# Shaping a nanobody against a bacterial acetyltransferase

The target is an acetyltransferase from Betaproteobacteria, possibly a single domain of it. The site is a largely helical surface bordered by loops and a strand.

Target sequence: MLFKFKSQAASDLIMLEADARRLLKIILDKDPVQGIVLAQDLPAAMARLEAAVAQDEATRKQRAAQNKPEEETAERADDGEAKLQEAVSLAQRAAPMLKLLKLSSAQGADVVWGV

Starting nanobody: QVQLQESGGGLVQPGSSLRLSCAASGFTFSDADFHWVRQAPGKGPEWVSSIKRGGGETNYATSVKGRFSISRDNPSKTLYLQMNSLRPEDSAVYYCAALATIEKGGIYRLKSYRGQGTQVTVSS

Predicted starting complex, target first:
Amino acid sequence: MLFKFKSQAASDLIMLEADARRLLKIILDKDPVQGIVLAQDLPAAMARLEAAVAQDEATRKQRAAQNKPEEETAERADDGEAKLQEAVSLAQRAAPMLKLLKLSSAQGADVVWGV
Amino acid sequence: QVQLQESGGGLVQPGSSLRLSCAASGFTFSDADFHWVRQAPGKGPEWVSSIKRGGGETNYATSVKGRFSISRDNPSKTLYLQMNSLRPEDSAVYYCAALATIEKGGIYRLKSYRGQGTQVTVSS
């Protein structure tokens, strides 16, 4: 399933459901299939996403410095999505959304999805 | 009846320190995440710093990291921003913000609350 984020300030932003839900949980603490961020609230949405990117960077540095044990048995984890999400940084996944939010805030445009 | 009131701004020289305060009421302070956002004349709003409800997770914009420190005091319902080594480019109106997600009619919306801001001017 694809999510489509719409704004009068930019082209539609299309992303896979898993990526969209992760970013929405960061911004809203929920991952609804439809919603809106009004233009006046876009700076707050950007602030939440930027803070999460900063935290993800700090966590990745800490994990790398600690040199986690490599004993990963052959048994597969119940949810491989967590491993895939750790392979790509949150900064990389969030960059298109941050760009959309910034352009929308600058032009006073709402951001909507699920329509 | 959510209220946020920023204070502690002023006119200072470069290299000075200031401590901003944000007094909050009308909600359970200890359950909230907070952000400092600033806005200079002619510019868009800029995220400065965030602190999670547990107080242990703080984050800073690159432009202020190492100079600014966010903290919270849950008993006094007050958020702080300690600003050290101030520069002219730090001049802005500073806002504290609390955020909530509101659901109405199946539509989810981010709602931000902030005060009127406090002016910080760094100039000789």

All structures and binding effects here are inferred by computation, not measured. Residues are numbered sequentially along each chain, without an antibody numbering scheme. Each step tests a mutation against the reference, meaning the best design so far, and only improvements are carried forward.

## The CDR3 loop

Step 1. Binder Leu110 rests against target Leu28, Ala44 and Ala45. True or false: with L110Y, predicted binding falls below that of the reference.

Result: True, it is predicted to bind less well. No reliable binding arrangement emerges, perhaps because tyrosine is too bulky for this small hydrophobic patch.

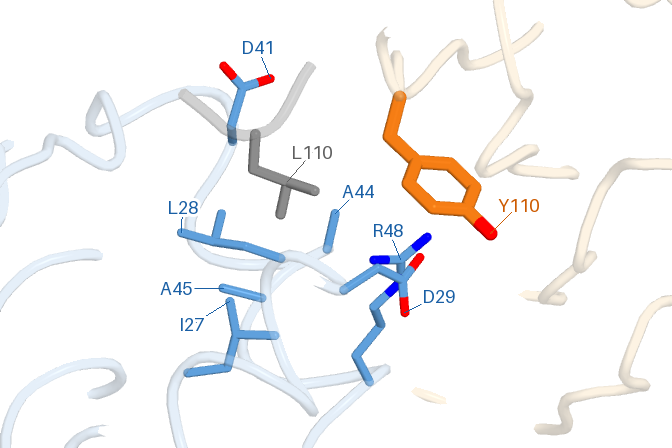
L110Y overlaid on the earlier pose, with the old side chain gray, the new one orange, and target residues including Leu28, Ala44 and Ala45 blue. Here and below, any dashes link polar atoms that lie close in one sampled model; a bond that most other predictions lack is treated as absent in the text.

Step 2. If L110W puts tryptophan in place of that same leucine, does the modelled hold on the target change?

Result: Yes, the predicted hold weakens. The binder's placement becomes uncertain, suggesting that hydrophobicity cannot make up for an unsuitable shape.

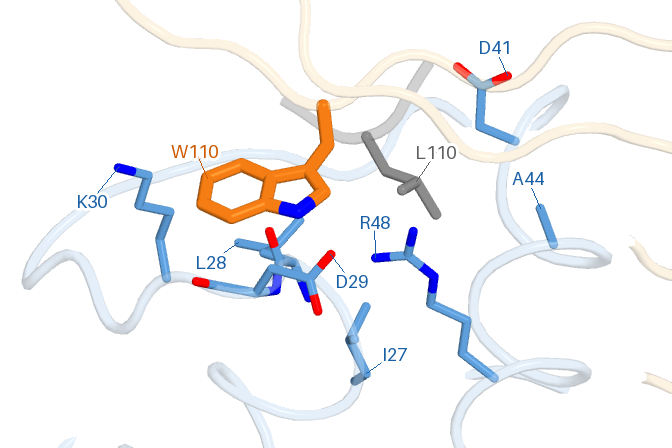
L110W overlaid on the earlier pose, near target Leu28, Ala44 and Arg48.

Step 3. Binder Arg109 touches target Ile36 and Leu38 and forms a salt bridge with Asp41. Is R109S expected to make the binder stickier?

Result: No, predicted binding is about the same, and the reference stays. Serine keeps only the Ile36 contact, so the salt bridge appears dispensable.

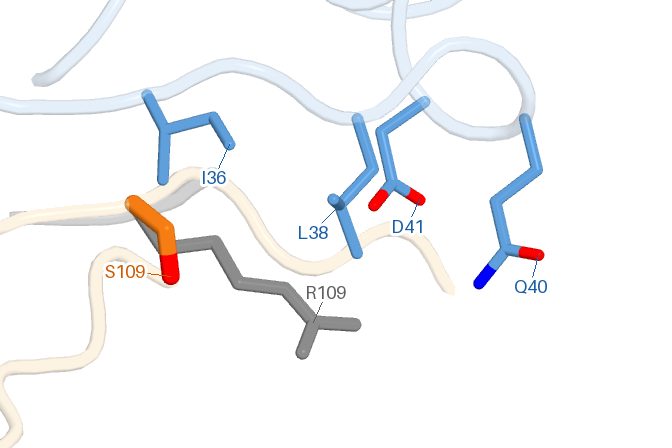
R109S with target Ile36, Leu38 and Asp41.

Step 4. Binder Thr101 lies against target Leu28 and hydrogen-bonds to its backbone. True or false: T101D lowers predicted binding.

Result: True, it is expected to bind less well. No dependable pose is found. Aspartate lacks threonine's hydroxyl donor and may also be repelled by target Asp29.

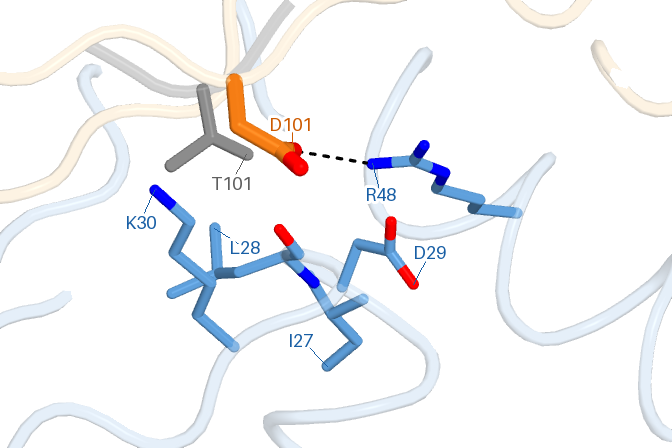
T101D with target Leu28, Asp29 and Arg48.

Step 5. If R109Q replaces the binder arginine beside target Ile36, Leu38 and Asp41, does the binder hold on any differently?

Result: Yes, it is predicted to lose some hold. Its position on the target is unclear. Serine also removes the charge and is tolerated, so the lost salt bridge does not explain this.

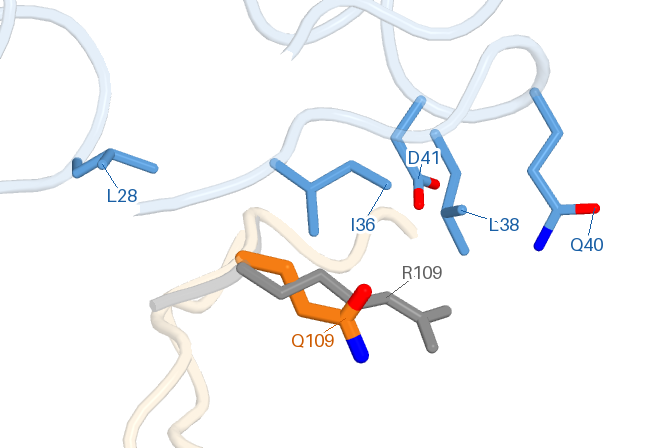
R109Q with target Ile36, Leu38 and Asp41.

## CDR2 and CDR3 along the helical face

Step 6. Binder Glu57, in CDR2, leans on target Gln55. Is E57Y likely to make the binder stickier?

Result: No, it is predicted to be less sticky. The complex cannot be modelled with confidence. An aromatic ring may fit this polar edge poorly.

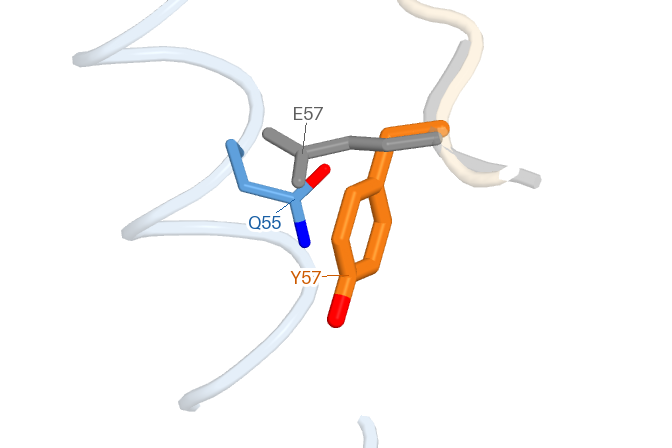
E57Y with target Gln55.

Step 7. Binder Leu99, in CDR3, contacts target Ala44 and Arg48. True or false: with L99A, the modelled binder no longer binds as well as the reference.

Result: False; predicted binding is far better, and L99A enters the reference. The Ala99 backbone hydrogen-bonds to Arg48, while binder Ile107 loses contact with target Gly35. The smaller side chain probably gives Arg48 room to reach the loop's backbone.

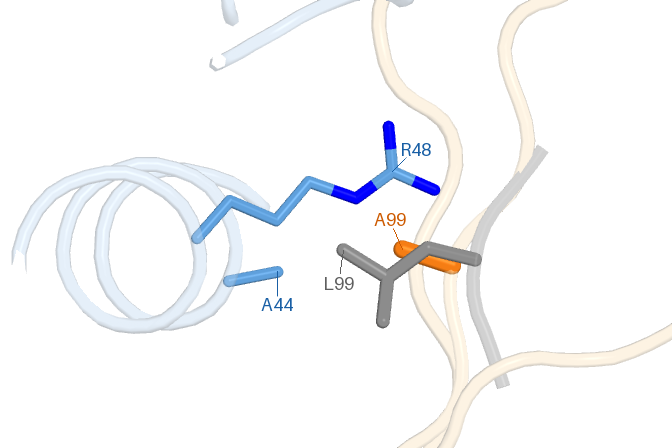
L99A with target Ala44 and Arg48.

Step 8. Binder Ala99 now meets target Arg48 through its backbone. If we swap in A99E, does the hold change?

Result: Yes, the computed hold loosens. Glutamate only grazes Arg48, and the binder shifts. Its Ala100 and Thr101 gain hydrogen bonds to Arg48, and its Arg53 meets target Asp29. However, binder His35 and Trp47 leave target Ala47, and Trp47 also leaves Glu50. Accommodating the longer side chain seems to cost packing along the helix.

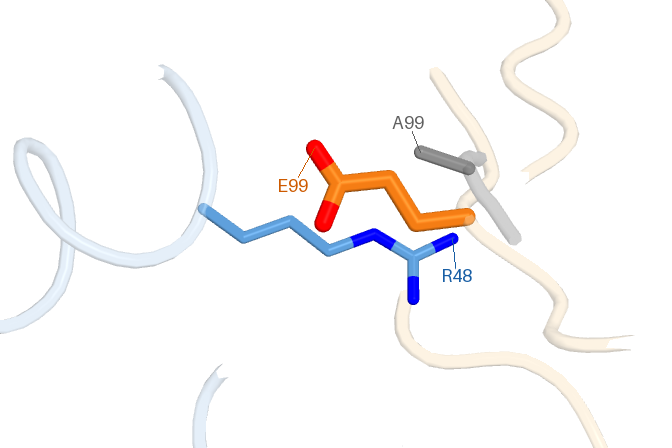
A99E near target Arg48, with the earlier binder overlaid on the new pose.

Step 9. Binder Thr101 still touches target Leu28 and bonds to its backbone. Is T101Y likely to add stickiness?

Result: No, predicted binding is far weaker. No trustworthy pose emerges. Tyrosine retains a hydroxyl, but its ring probably carries that group too far out to make the same bond.

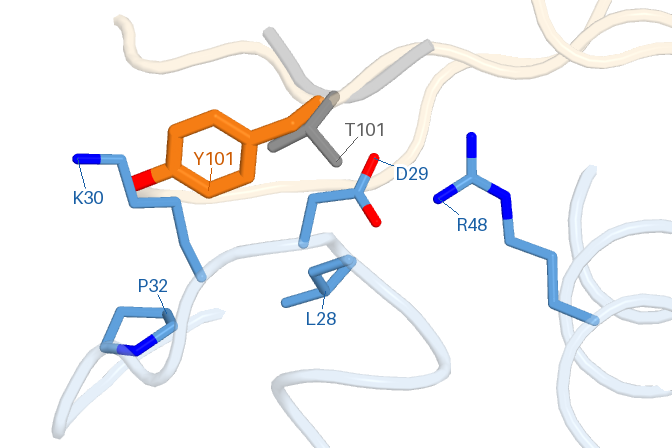
T101Y with target Leu28, Asp29 and Lys30.

Step 10. Binder Asn59, in CDR2, sits against target Ala54 and Gln55. True or false: N59H leaves predicted binding below the reference.

Result: True, modelled binding is weaker. Histidine touches target Ala51 and Gln55, and binder Glu57 loses its Gln55 contact. The ring may disturb how CDR2 lies along the helix.

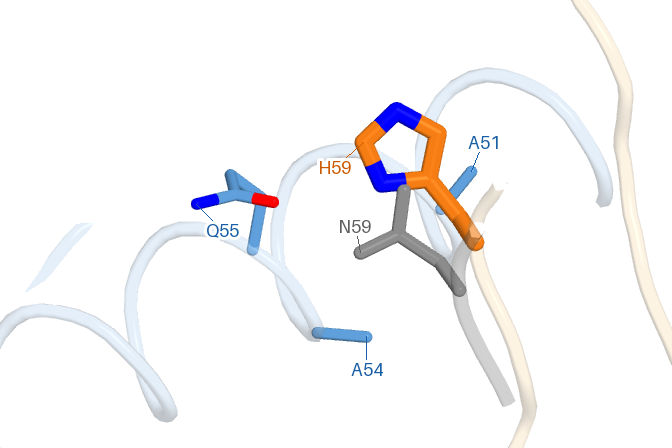
N59H with target Ala51, Ala54 and Gln55.

## Around target Leu28 and the adjoining loop

Step 11. Binder Tyr108, in CDR3, rests on target Lys30 and Pro32 and shares a backbone hydrogen bond with Ile36. Does swapping in Y108F alter the hold?

Result: Not really; the prediction is about the same, and tyrosine stays. Phenylalanine keeps these contacts, suggesting that the hydroxyl adds little.

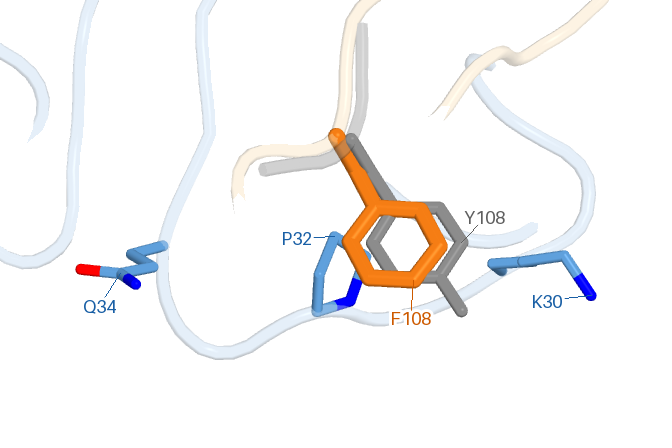
Y108F with target Lys30, Pro32 and Gln34.

Step 12. Binder Leu110 nestles among target Leu28, Ala44 and Ala45. Is L110I likely to make the binder stickier?

Result: No, it is predicted to be far less sticky. The binder has no well-defined placement. Isoleucine matches leucine in size but branches closer to the backbone, so shape appears to matter here.

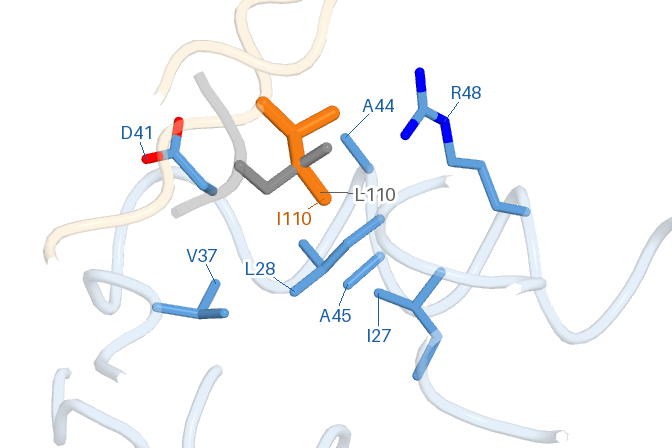
L110I with target Leu28, Ala44 and Ala45.

Step 13. T101W replaces the binder threonine bonded to the backbone of target Leu28. True or false: predicted binding falls short of the reference.

Result: True, it is expected to bind far less well. The pose is unresolved. Like aspartate and tyrosine, tryptophan probably cannot reproduce threonine's compact, close-range hydrogen bonding.

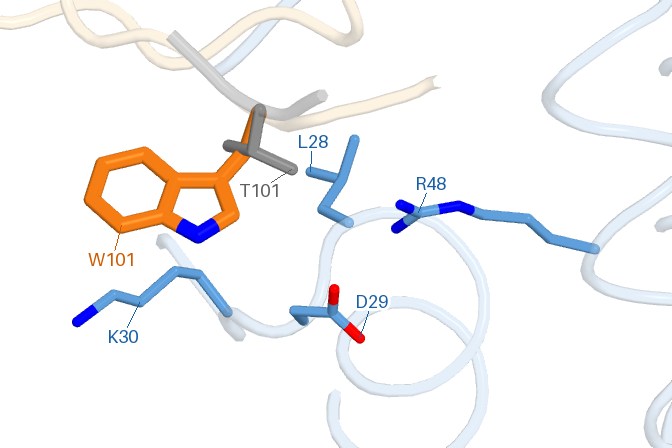
T101W with target Leu28, Asp29 and Arg48.

Step 14. Binder Arg53, in CDR2, just brushes target Asp29. If we swap in R53F, does the binder hold on differently?

Result: Yes, its predicted grip weakens. Phenylalanine finds no lasting contact. Target Arg48 hydrogen-bonds to binder Thr101 instead of Ala99, and binder Ser112 loses its packing against target Asp41. A positive charge near Asp29 may help even without close contact.

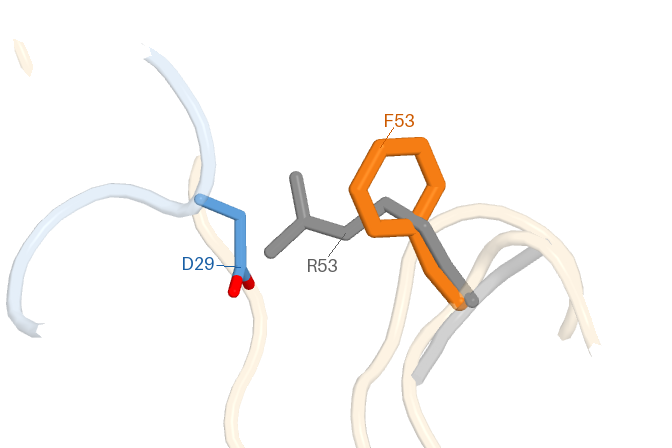
R53F near target Asp29, with the earlier binder overlaid on the new pose.

Step 15. L110H replaces the binder leucine that covers target Leu28, Ala44 and Ala45. Is it likely to be stickier?

Result: No, computed binding is weaker. The binder adopts a different pose, with its His110 against target Gln8. A polar ring is probably a poor match for the hydrophobic patch.

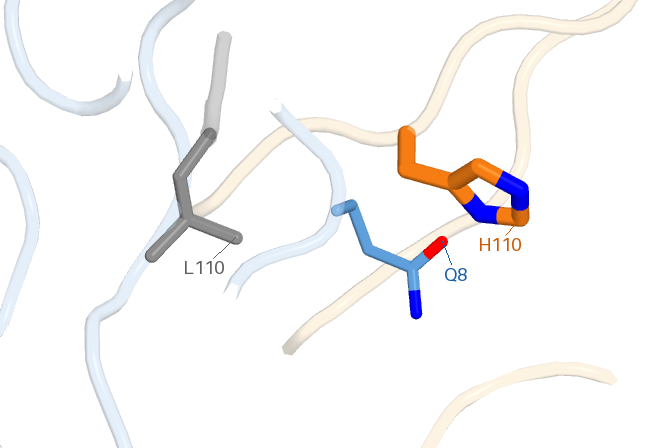
L110H near target Gln8, with the earlier binder overlaid on the new pose.

## The CDRs opposite the target helix

Step 16. Binder Asn59 contacts target Ala54 and Gln55. True or false: with N59R, predicted binding is poorer than in the reference.

Result: True, it is modelled to bind less well. Arginine touches Gln55 and hydrogen-bonds to it, but leaves Ala54. Binder Glu57 loses Gln55, and binder Ile107 loses target Gln34. As with histidine, a larger residue seems to unsettle other contacts.

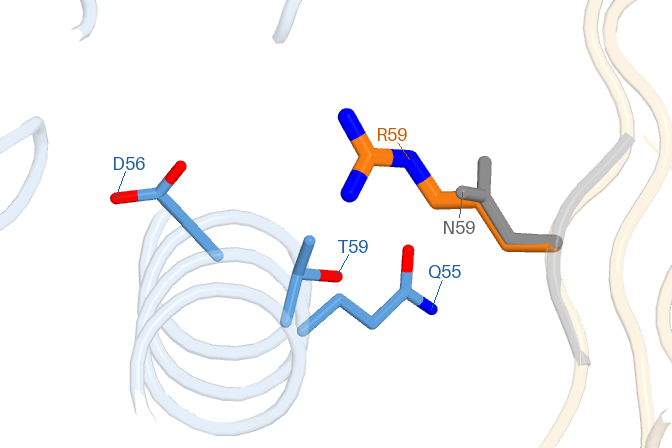
N59R near target Gln55, Asp56 and Thr59, with the earlier binder overlaid on the new pose.

Step 17. Binder Phe34, in CDR1, makes no consistent contact with the target. If we swap in F34A, does the hold change?

Result: Yes, the binder is predicted to hold on far better, and F34A joins the reference. Ala34 makes no consistent contact either, but binder Asp33 gains a salt bridge with target Arg48, and binder Thr101 gains hydrogen bonds to target Asp29 and Arg48. Binder Asn59, Ile107 and Ser112 lose packing against target Gln55, Gln34 and Asp41, respectively. The effect is presumably indirect: removing the ring may let the loops settle around Arg48.

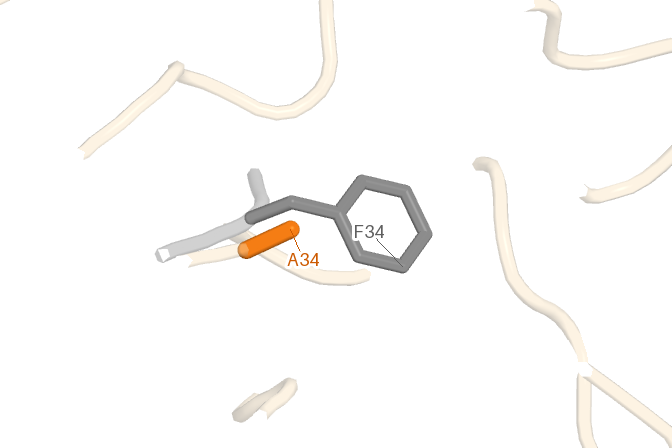
F34A, with no target residue close enough to be drawn.

Step 18. The backbone of binder Ala99 hydrogen-bonds to target Arg48. Is A99D likely to make the binder stickier?

Result: No, it is predicted to be far less sticky. Aspartate forms a salt bridge with Arg48 and touches target Ala44, which binder His35 no longer contacts. These contacts do not fully explain so large a drop, though crowding or the cost of burying a charge may contribute.

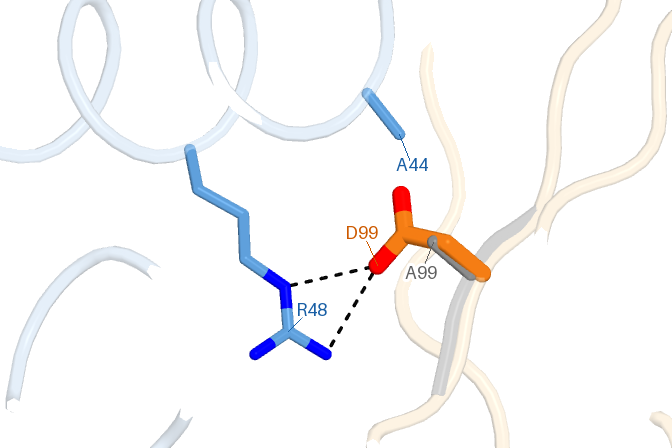
A99D with target Ala44 and Arg48.

## The interface as a whole

The best design is F34A/L99A, which has a confidently modelled interface and is predicted to bind far better than the start.

Final sequence: QVQLQESGGGLVQPGSSLRLSCAASGFTFSDADAHWVRQAPGKGPEWVSSIKRGGGETNYATSVKGRFSISRDNPSKTLYLQMNSLRPEDSAVYYCAAAATIEKGGIYRLKSYRGQGTQVTVSS

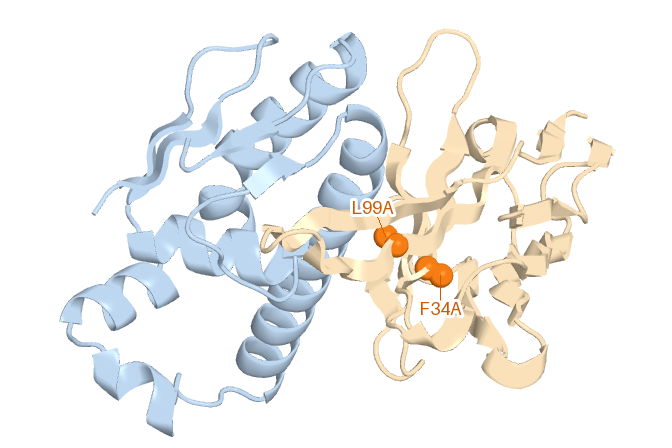
The final complex, with the target pale blue, the binder pale orange and the F34A/L99A side chains as orange spheres.

The predictions favor a binder that surrounds target Arg48 with polar partners: Asp33, Thr101 and the backbone of Ala99. Alanine at binder positions 34 and 99 appears to make room for this network. Binder His35 and framework Trp47 supply packing along the helix, though neither is tested by mutation.

They also favor leucine at binder position 110 against target Ala44 and Ala45, and threonine's compact hydroxyl-bearing side chain at 101 beside target Leu28. In CDR2, they prefer positive Arg53 near target Asp29, small polar Asn59, and glutamate over tyrosine at 57. Position 108 tolerates phenylalanine, while 109 tolerates serine but not glutamine.

The changes to avoid, by these predictions, are rings or branching near the backbone at 110, aromatic or acidic residues at 101, larger residues at 59, and acids at 99, however inviting the target's nearby arginine looks.